# Fitting a minibinder to an Lrp/AsnC family regulator

The target, an Lrp/AsnC family transcriptional regulator from the TACK group, poses a mixed chemical problem. Its site combines greasy side chains, a helix bearing both positive and negative charges, and a strand with exposed backbone groups. A binder has to cover the nonpolar surface while compensating any polar groups it takes away from water.

Target sequence: MLVILNIYTHPGELDDVVERLMELDEVVDLYEVTGDYDIVAMIEVDSIEEFRSKILRKLMGLKGVRGTNSFVVLHAHKRGGRILEE

Starting 68-residue minibinder: MQRFKSQEEFARALVAELIEWGAEDADVPPEELQAIAEAAENASAEELTRLESEIFNLVKRRYQEKNS

Predicted structure:
């Protein structure tokens, strides 16, 4: 299961949140972005319970996280420059 | 592996998971969780993703209160 995780951070806390996310094996891509969010991460887990326990639980322990917004990837057609359908 | 057919199905399952987590682990007051559960009953996928952030912050505040 691939989840697109969007994160809002408090001013001055972005680098700490990124550093903590870089430690997580379930985070397969991690970006600082412009616009309505500060961080976008691609999360690979097997269930919603795993997403909560391994990712969201850890984010809640970080002072710099103002909130999250999560979207499930229904189907990945292309990743890392490679077409995935077969 | 858990699979979903839509963003609404995923978002509804995530909100439900977070409500249970708030009740069981964070001791979020039942009336606050009930308000989110009621808002979620007829919510669109977009509304459910907004509720995700609302309940995330309720649980986070409870952890901050318990640690202060």
């Amino acid at each position: 299961m691939l989840v697109i995780l969007n994160i809002y951070t408090h001013p001055g806390e972005l680098d700490d949140v990124v550093e903590r996310l870089m430690e997580l094996d379930e985070v397969v891509d991690l970006y600082e972005v412009t616009g309505d969010y500060d961080i976008v991460a691609m999360i690979e887990v097997d269930s919603i319970e795993e997403f909560r326990s391994k990712i969201l639980r850890k984010l809640m322990g970080l002072k710099g996280v103002r909130g999250t917004n999560s979207f499930v990837v229904l189907h990945a057609h292309k990743r890392g420059g490679r077409i995935l359908e077969e | 592996m858990q699979r979903f057919k839509s963003q609404e199905e995923f978002a509804r399952a995530l909100v439900a998971e977070l409500i249970e987590w708030g009740a069981e682990d964070a001791d979020v007051p039942p009336e606050e969780l009930q308000a989110i559960a009621e808002a979620a009953e007829n919510a669109s996928a977009e509304e459910l993703t907004r509720l995700e952030s609302e309940i995330f912050n309720l649980v986070k505040r409870r952890y901050q209160e318990k640690n202060s």

All structures, and all judgments of whether a swap raised, lowered or preserved binding, were computed rather than measured. Each variant was made from the current lead, the best design up to that point. Residues belong to the binder unless marked as the target's.

## 1. Positions 21, 25 and 49

Trp21Phe + Asp25Glu + Thr49Leu outperformed the starting design in silico and became the current lead. In helix 1, Phe21 still touched target Arg52, Arg57 and Met60, while Leu18 took over the contact with target Leu56. Glu25, one carbon longer than aspartate, reached target Arg57 to form a salt bridge. In helix 3, Leu49 kept target Phe71 but lost target Asn69. No single swap could be credited.

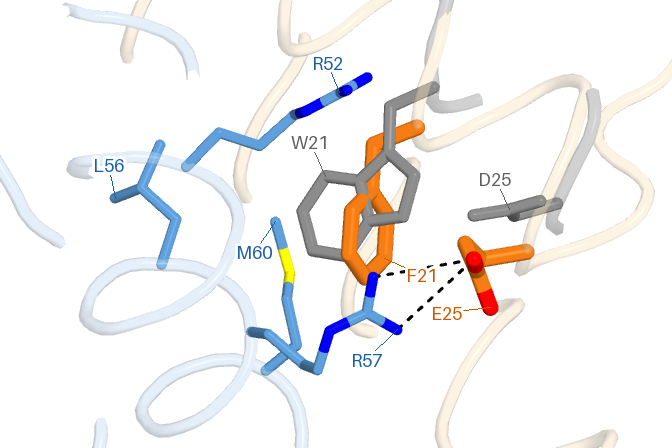
Trp21Phe and Asp25Glu beside target Arg52, Leu56, Arg57 and Met60, with old side chains gray, new ones orange and target residues blue. Here and below, any dashes link polar atoms that lie close in one sampled model; some don't hold up in repeat predictions, and the text doesn't count them.

## 2. Position 25

Glu25Gln left predicted binding about the same, so Glu25 stayed. The neutral amide gave up the salt bridge to target Arg57, while a few contacts shifted elsewhere. The bridge was probably worth little, as is common where water competes for both charges.

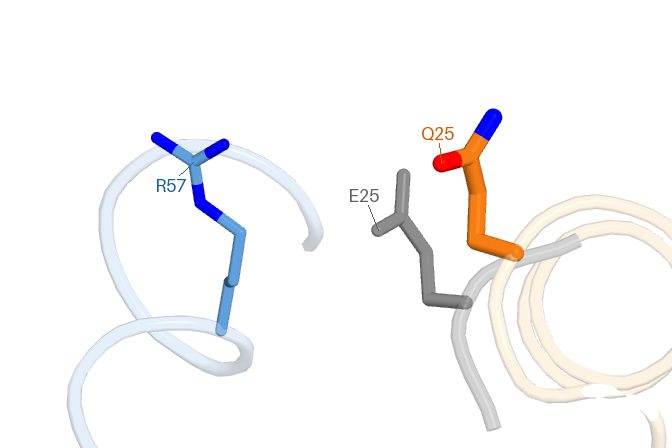
Glu25Gln near target Arg57.

## 3. Positions 7, 52 and 64

Gln7Tyr + Glu52Phe + Gln64Arg was predicted to bind far worse and was dropped. Gln7, in helix 1, had hydrogen-bonded to the backbone of target Ser70 and Val72, and Glu52, in helix 3, to target Ser70. Their aromatic replacements offered only packing. Arg64 switched to the backbone of target Val65, and Gln2 lost its contacts. Leaving the target's strand without these polar partners was a plausible cause.

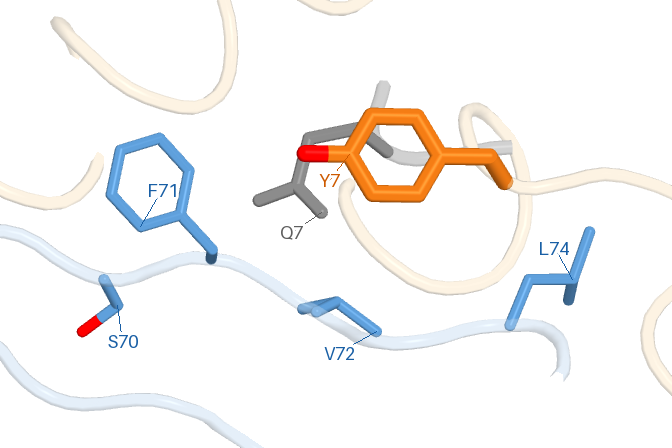
Gln7Tyr beside target Ser70, Phe71, Val72 and Leu74.

## 4. Positions 21, 49 and 56

With Phe21Trp + Leu49Tyr + Phe56Trp, predicted binding was much weaker, and the current lead stood. Each larger side chain touched more of the target: both tryptophans added target Leu56, and Tyr49 added target Asn69. Leu18 and Lys60, however, lost some packing. Crowding was possible, though the contacts did not explain so large a fall.

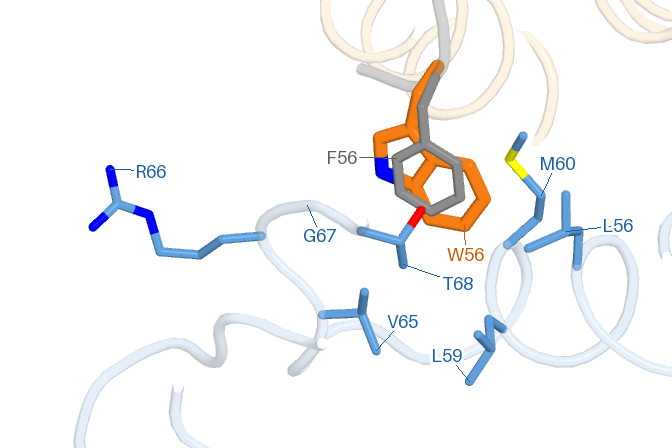
Phe56Trp among target Leu56, Leu59, Met60, Val65 and Thr68.

## 5. Position 20

Glu20Lys made no clear difference by the score and was not kept. This helix 1 glutamate had only grazed target Arg52, and lysine put a like charge nearby. A flexible side chain can turn toward water, which may have softened the repulsion.

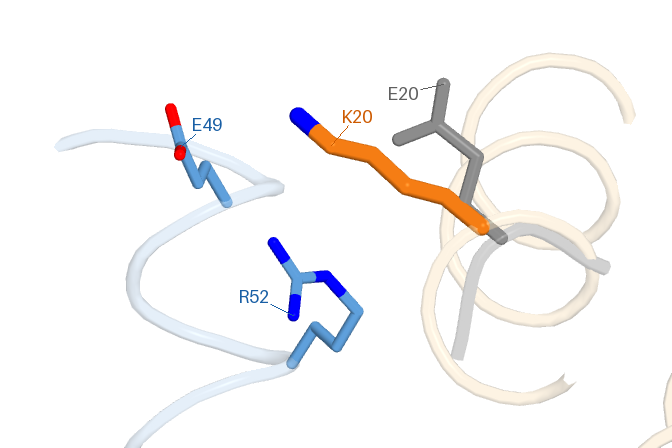
Glu20Lys near target Glu49 and Arg52.

## 6. Positions 21, 60 and 63

Phe21Ile + Lys60Met + Tyr63Val underperformed in silico and was set aside. Ile21 no longer reached target Arg57. In helix 3, methionine preserved the packing of Lys60 but could not donate its hydrogen bond to the backbone of target Val65. Val63 scarcely met target Met60, against which the tyrosine had rested. Any of these losses could have contributed.

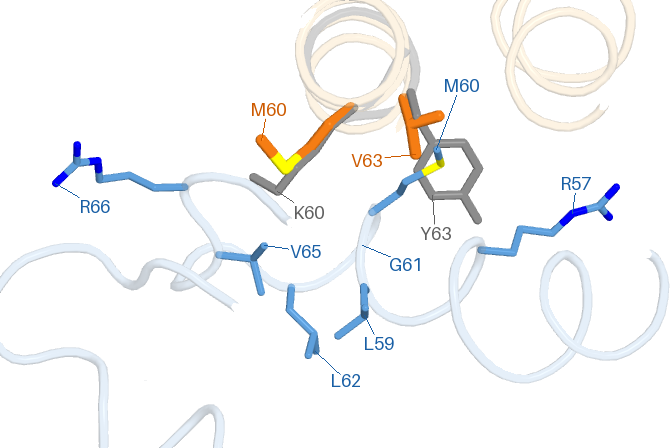
Lys60Met and Tyr63Val around target Met60, Gly61, Val65 and Arg66.

## 7. Positions 4, 10 and 13

Phe4Val + Phe10Leu + Ala13Gly was far inferior by the score and was discarded. Phe4, in the opening loop, and Phe10, in helix 1, had together covered target Met1, Ile48 and Val72. The variant could not be placed reliably on the target, so its contacts were unknown. Smaller side chains may have underfilled that patch, and glycine may have loosened the helix.

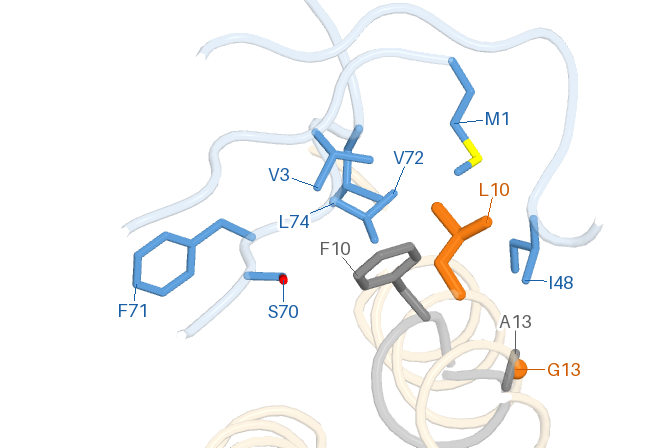
Phe10Leu and Ala13Gly with target Met1, Val3, Ile48 and Val72.

## 8. Position 17

Glu17Gln was predicted to strengthen binding and was carried forward. In helix 1, the glutamate had formed a salt bridge with target Arg52 but also sat near the negative target Glu49. Glutamine kept the packing against target Ile48 and Arg52 and hydrogen-bonded to the arginine. It apparently suited this spot by keeping a polar link while removing the repulsion.

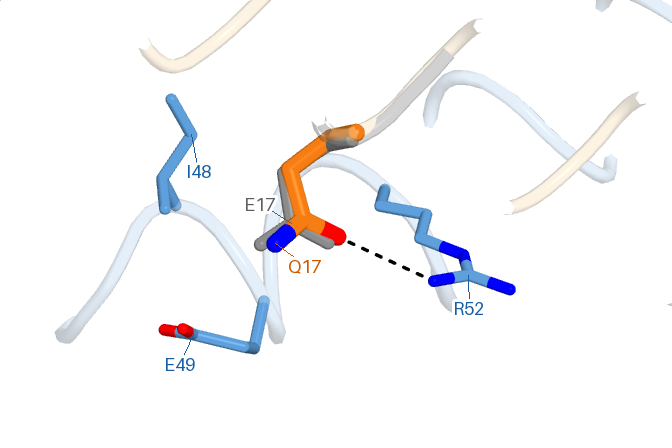
Glu17Gln beside target Ile48, Glu49 and Arg52.

## 9. Positions 3, 49 and 57

Arg3Glu + Leu49Thr + Asn57Thr roughly matched the current lead in silico and did not replace it. Loop position 3 made no lasting target contact with either charge. Thr49 lost the leucine's packing against target Phe71, and Thr57 lost a hydrogen bond to the backbone of target Arg66. Neither interaction seemed essential.

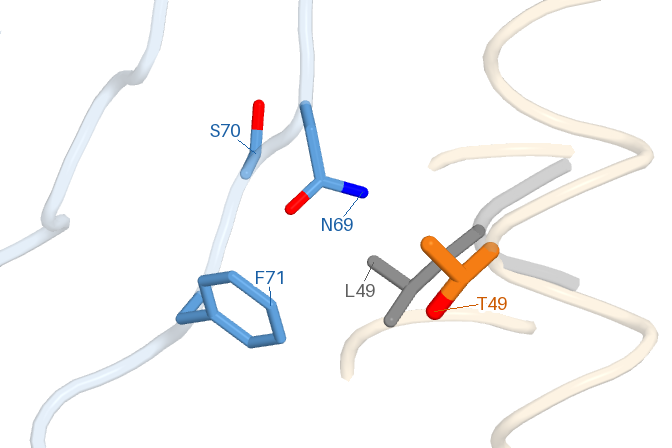
Leu49Thr near target Asn69, Ser70 and Phe71.

## 10. Position 20

Predicted binding was essentially unchanged by Glu20Asp, which was not adopted. In the current lead, Glu20 had come to form a salt bridge with target Arg52, whereas the shorter aspartate hardly reached it. This charge pair, too, appeared dispensable.

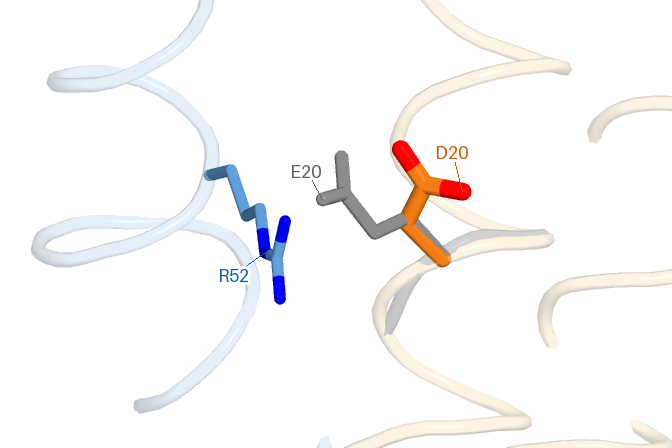
Glu20Asp beside target Arg52.

## 11. Positions 3, 17 and 49

Arg3Glu + Gln17Glu + Leu49Thr was predicted to weaken binding and was rejected. Glu3 again made no lasting contact, Thr49 only brushed target Asn69, and Glu17 restored the salt bridge to target Arg52. Because the swaps at 3 and 49 had been tolerated in variant 9, the charge at 17 was the likeliest cause, in agreement with variant 8.

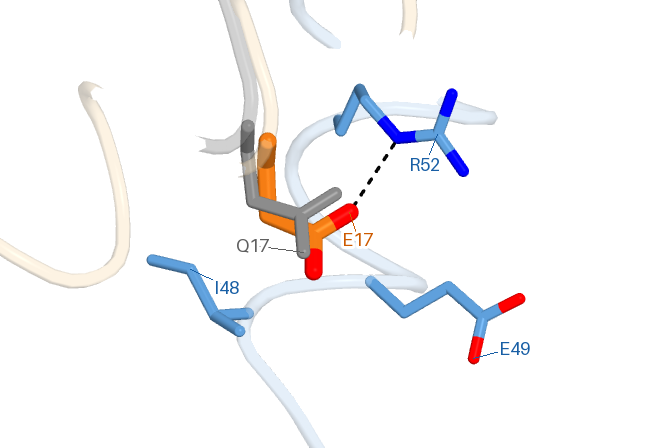
Gln17Glu with target Ile48, Glu49 and Arg52.

## 12. Position 25

Glu25Lys was inferior by the score, so glutamate remained. The salt bridge to target Arg57 disappeared, as did one between neighbouring Glu24 and target Arg52. Since neutral glutamine had been tolerated here, the penalty probably came from adding positive charge near the target's arginines rather than simply losing the Glu25 bridge.

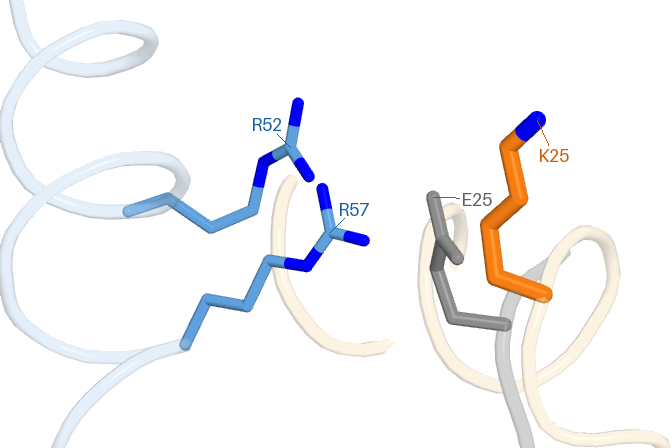
Glu25Lys near target Arg52 and Arg57.

## 13. Positions 20, 55 and 57

Glu20Lys + Ile55Ala + Asn57Thr was predicted to bind better and became the current lead. The swapped residues' contacts did not explain why. Lys20 traded a salt bridge for a like charge near target Arg52, Thr57 lost the hydrogen bond to target Arg66, and position 55 had no lasting target contact before or after.

Elsewhere, Leu49 gained a backbone hydrogen bond to target Asn69, and Phe56 reached target Gly67. Helix 3 may have settled differently, but no swap was isolated as the cause.

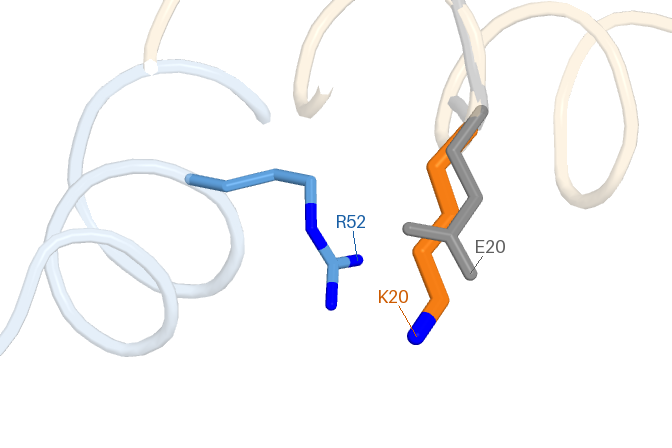
Glu20Lys beside target Arg52.

## 14. Positions 2, 17 and 21

Predicted binding was weaker with Gln2Glu + Gln17Glu + Phe21Leu, and none was kept. Glu2 preserved the loop's hydrogen bonds to the backbone of target Asp46 and Ile48, and Leu21 touched the same residues as phenylalanine. Glu17 once more paired with target Arg52. Earlier results made it the main suspect, although costs from the other swaps could not be excluded.

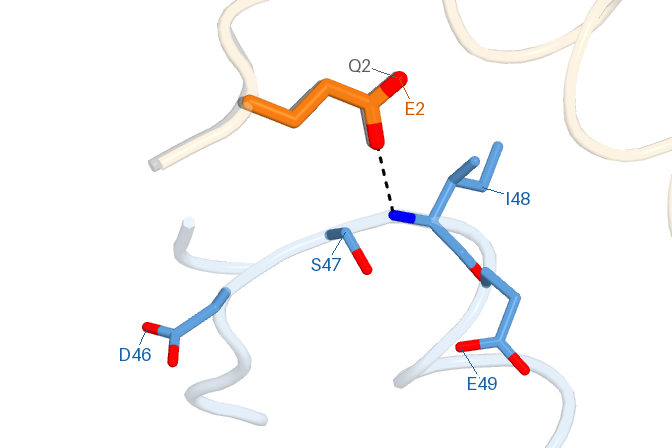
Gln2Glu alongside target Asp46, Ser47, Ile48 and Glu49.

## 15. Positions 17, 63 and 64

Gln17Asn + Tyr63Arg + Gln64Arg underperformed the current lead in silico and was dropped. Asn17 hydrogen-bonded to target Glu49 and Arg52, so the more obvious losses lay in helix 3. Arg63 exchanged packing against target Met60 for a like charge near target Arg57, and Arg64 lost the hydrogen bond to that methionine's backbone.

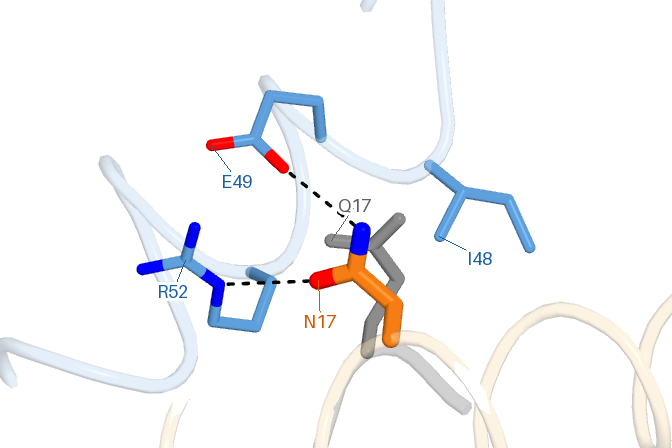
Gln17Asn beside target Ile48, Glu49 and Arg52.

## 16. Position 20

Lys20Arg came out about level by the score, and lysine stayed. Both side chains held a positive charge near target Arg52, so the local chemistry changed little.

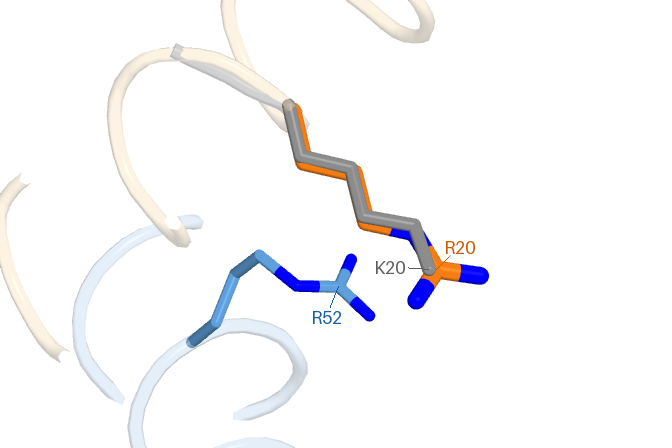
Lys20Arg next to target Arg52.

## 17. Positions 10, 20 and 60

Phe10Leu + Lys20Glu + Lys60Met was predicted to weaken binding greatly and was discarded. Phe10 had spanned target Met1, Val3, Ile48, Ser70 and Val72, but leucine reached only the last, and Gln2 also lost its hold. Methionine at 60 gave up hydrogen bonds to the backbone of target Leu62 and Val65, while Glu20 regained its bridge to target Arg52. Given the tolerance at 20, the other swaps were probably responsible.

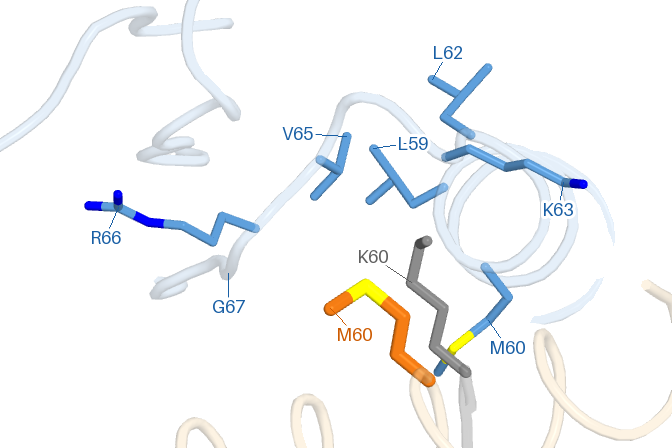
Lys60Met among target Met60, Leu62, Val65 and Arg66.

## 18. Position 10

Phe10Tyr roughly preserved predicted binding without displacing the current lead. The ring covered much the same patch and added a hydrogen bond to target Ser70, while Leu49 and Glu52 lost some contacts with the target's strand. Aromatic shape seemed to matter more than the added hydroxyl.

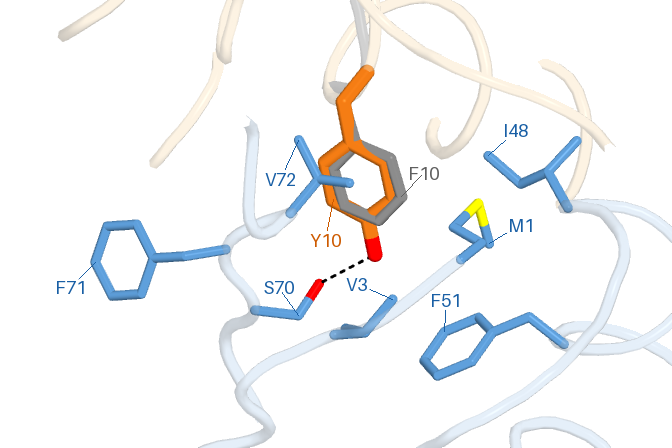
Phe10Tyr among target Val3, Ile48, Ser70, Phe71 and Val72.

## 19. Positions 1, 20 and 53

Met1Arg + Lys20Ala + Ser53Asn performed about as well as the current lead in silico and was not retained. Arg1 loosened the contact with target Met1, Ala20 removed the like charge near target Arg52, and Asn53, in helix 3, hydrogen-bonded to the backbone of target Thr68. These effects were presumably small or offsetting.

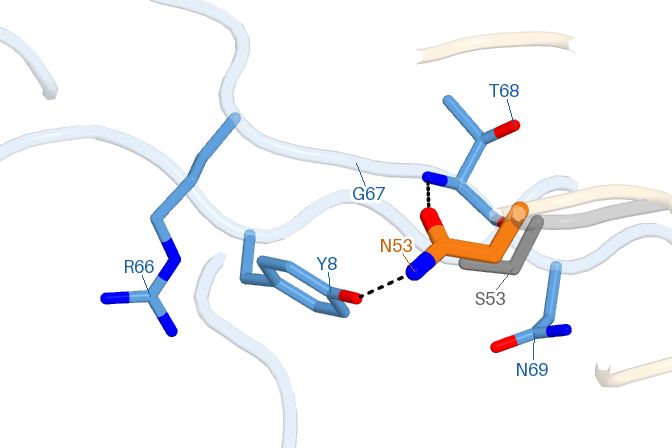
Ser53Asn near target Gly67, Thr68 and Asn69.

## The final design and what this target wants

Variant 13 was the overall best, with far stronger predicted binding than the start and a confidently modelled interface. It carried Glu17Gln + Glu20Lys + Trp21Phe + Asp25Glu + Thr49Leu + Ile55Ala + Asn57Thr.

Final sequence: MQRFKSQEEFARALVAQLIKFGAEEADVPPEELQAIAEAAENASAEELLRLESEAFTLVKRRYQEKNS

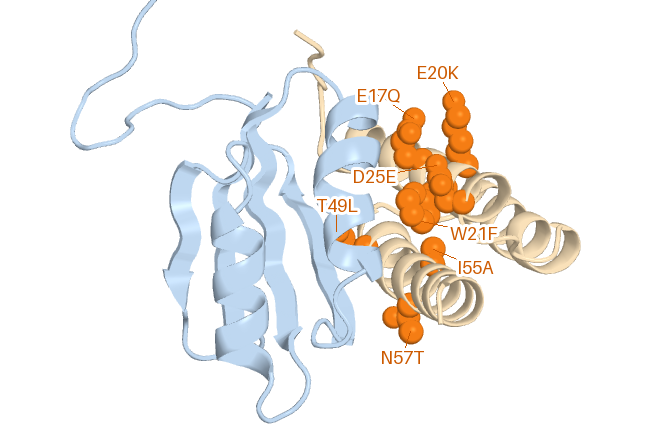
The final complex, with the target pale blue, the binder pale orange and side chains that differ from the start as orange spheres.

The predictions favored aromatic cover for two nonpolar patches. Phe4 and Phe10 lay over target Ile48 and Val72, with tyrosine also acceptable at 10, while Phe21, Phe56 and Tyr63 surrounded target Met60. Variants that replaced these rings with aliphatic side chains, or enlarged 21 and 56 to tryptophan, fared worse, though always with several swaps together.

Around those patches, the predictions favored keeping polar side chains that hydrogen-bonded to the target's backbone: Gln7 and Glu52 along the strand, and Lys60 and Gln64 near the end of the target's helix. This evidence also came from combined swaps.

Single swaps gave the clearest advice on charge, which was to prefer neutral glutamine over glutamate at 17, and to use glutamate or glutamine but avoid lysine at 25. Position 20 accepted either charge. Overall, the predictions favored well-fitted rings and satisfied backbone groups over additional salt bridges.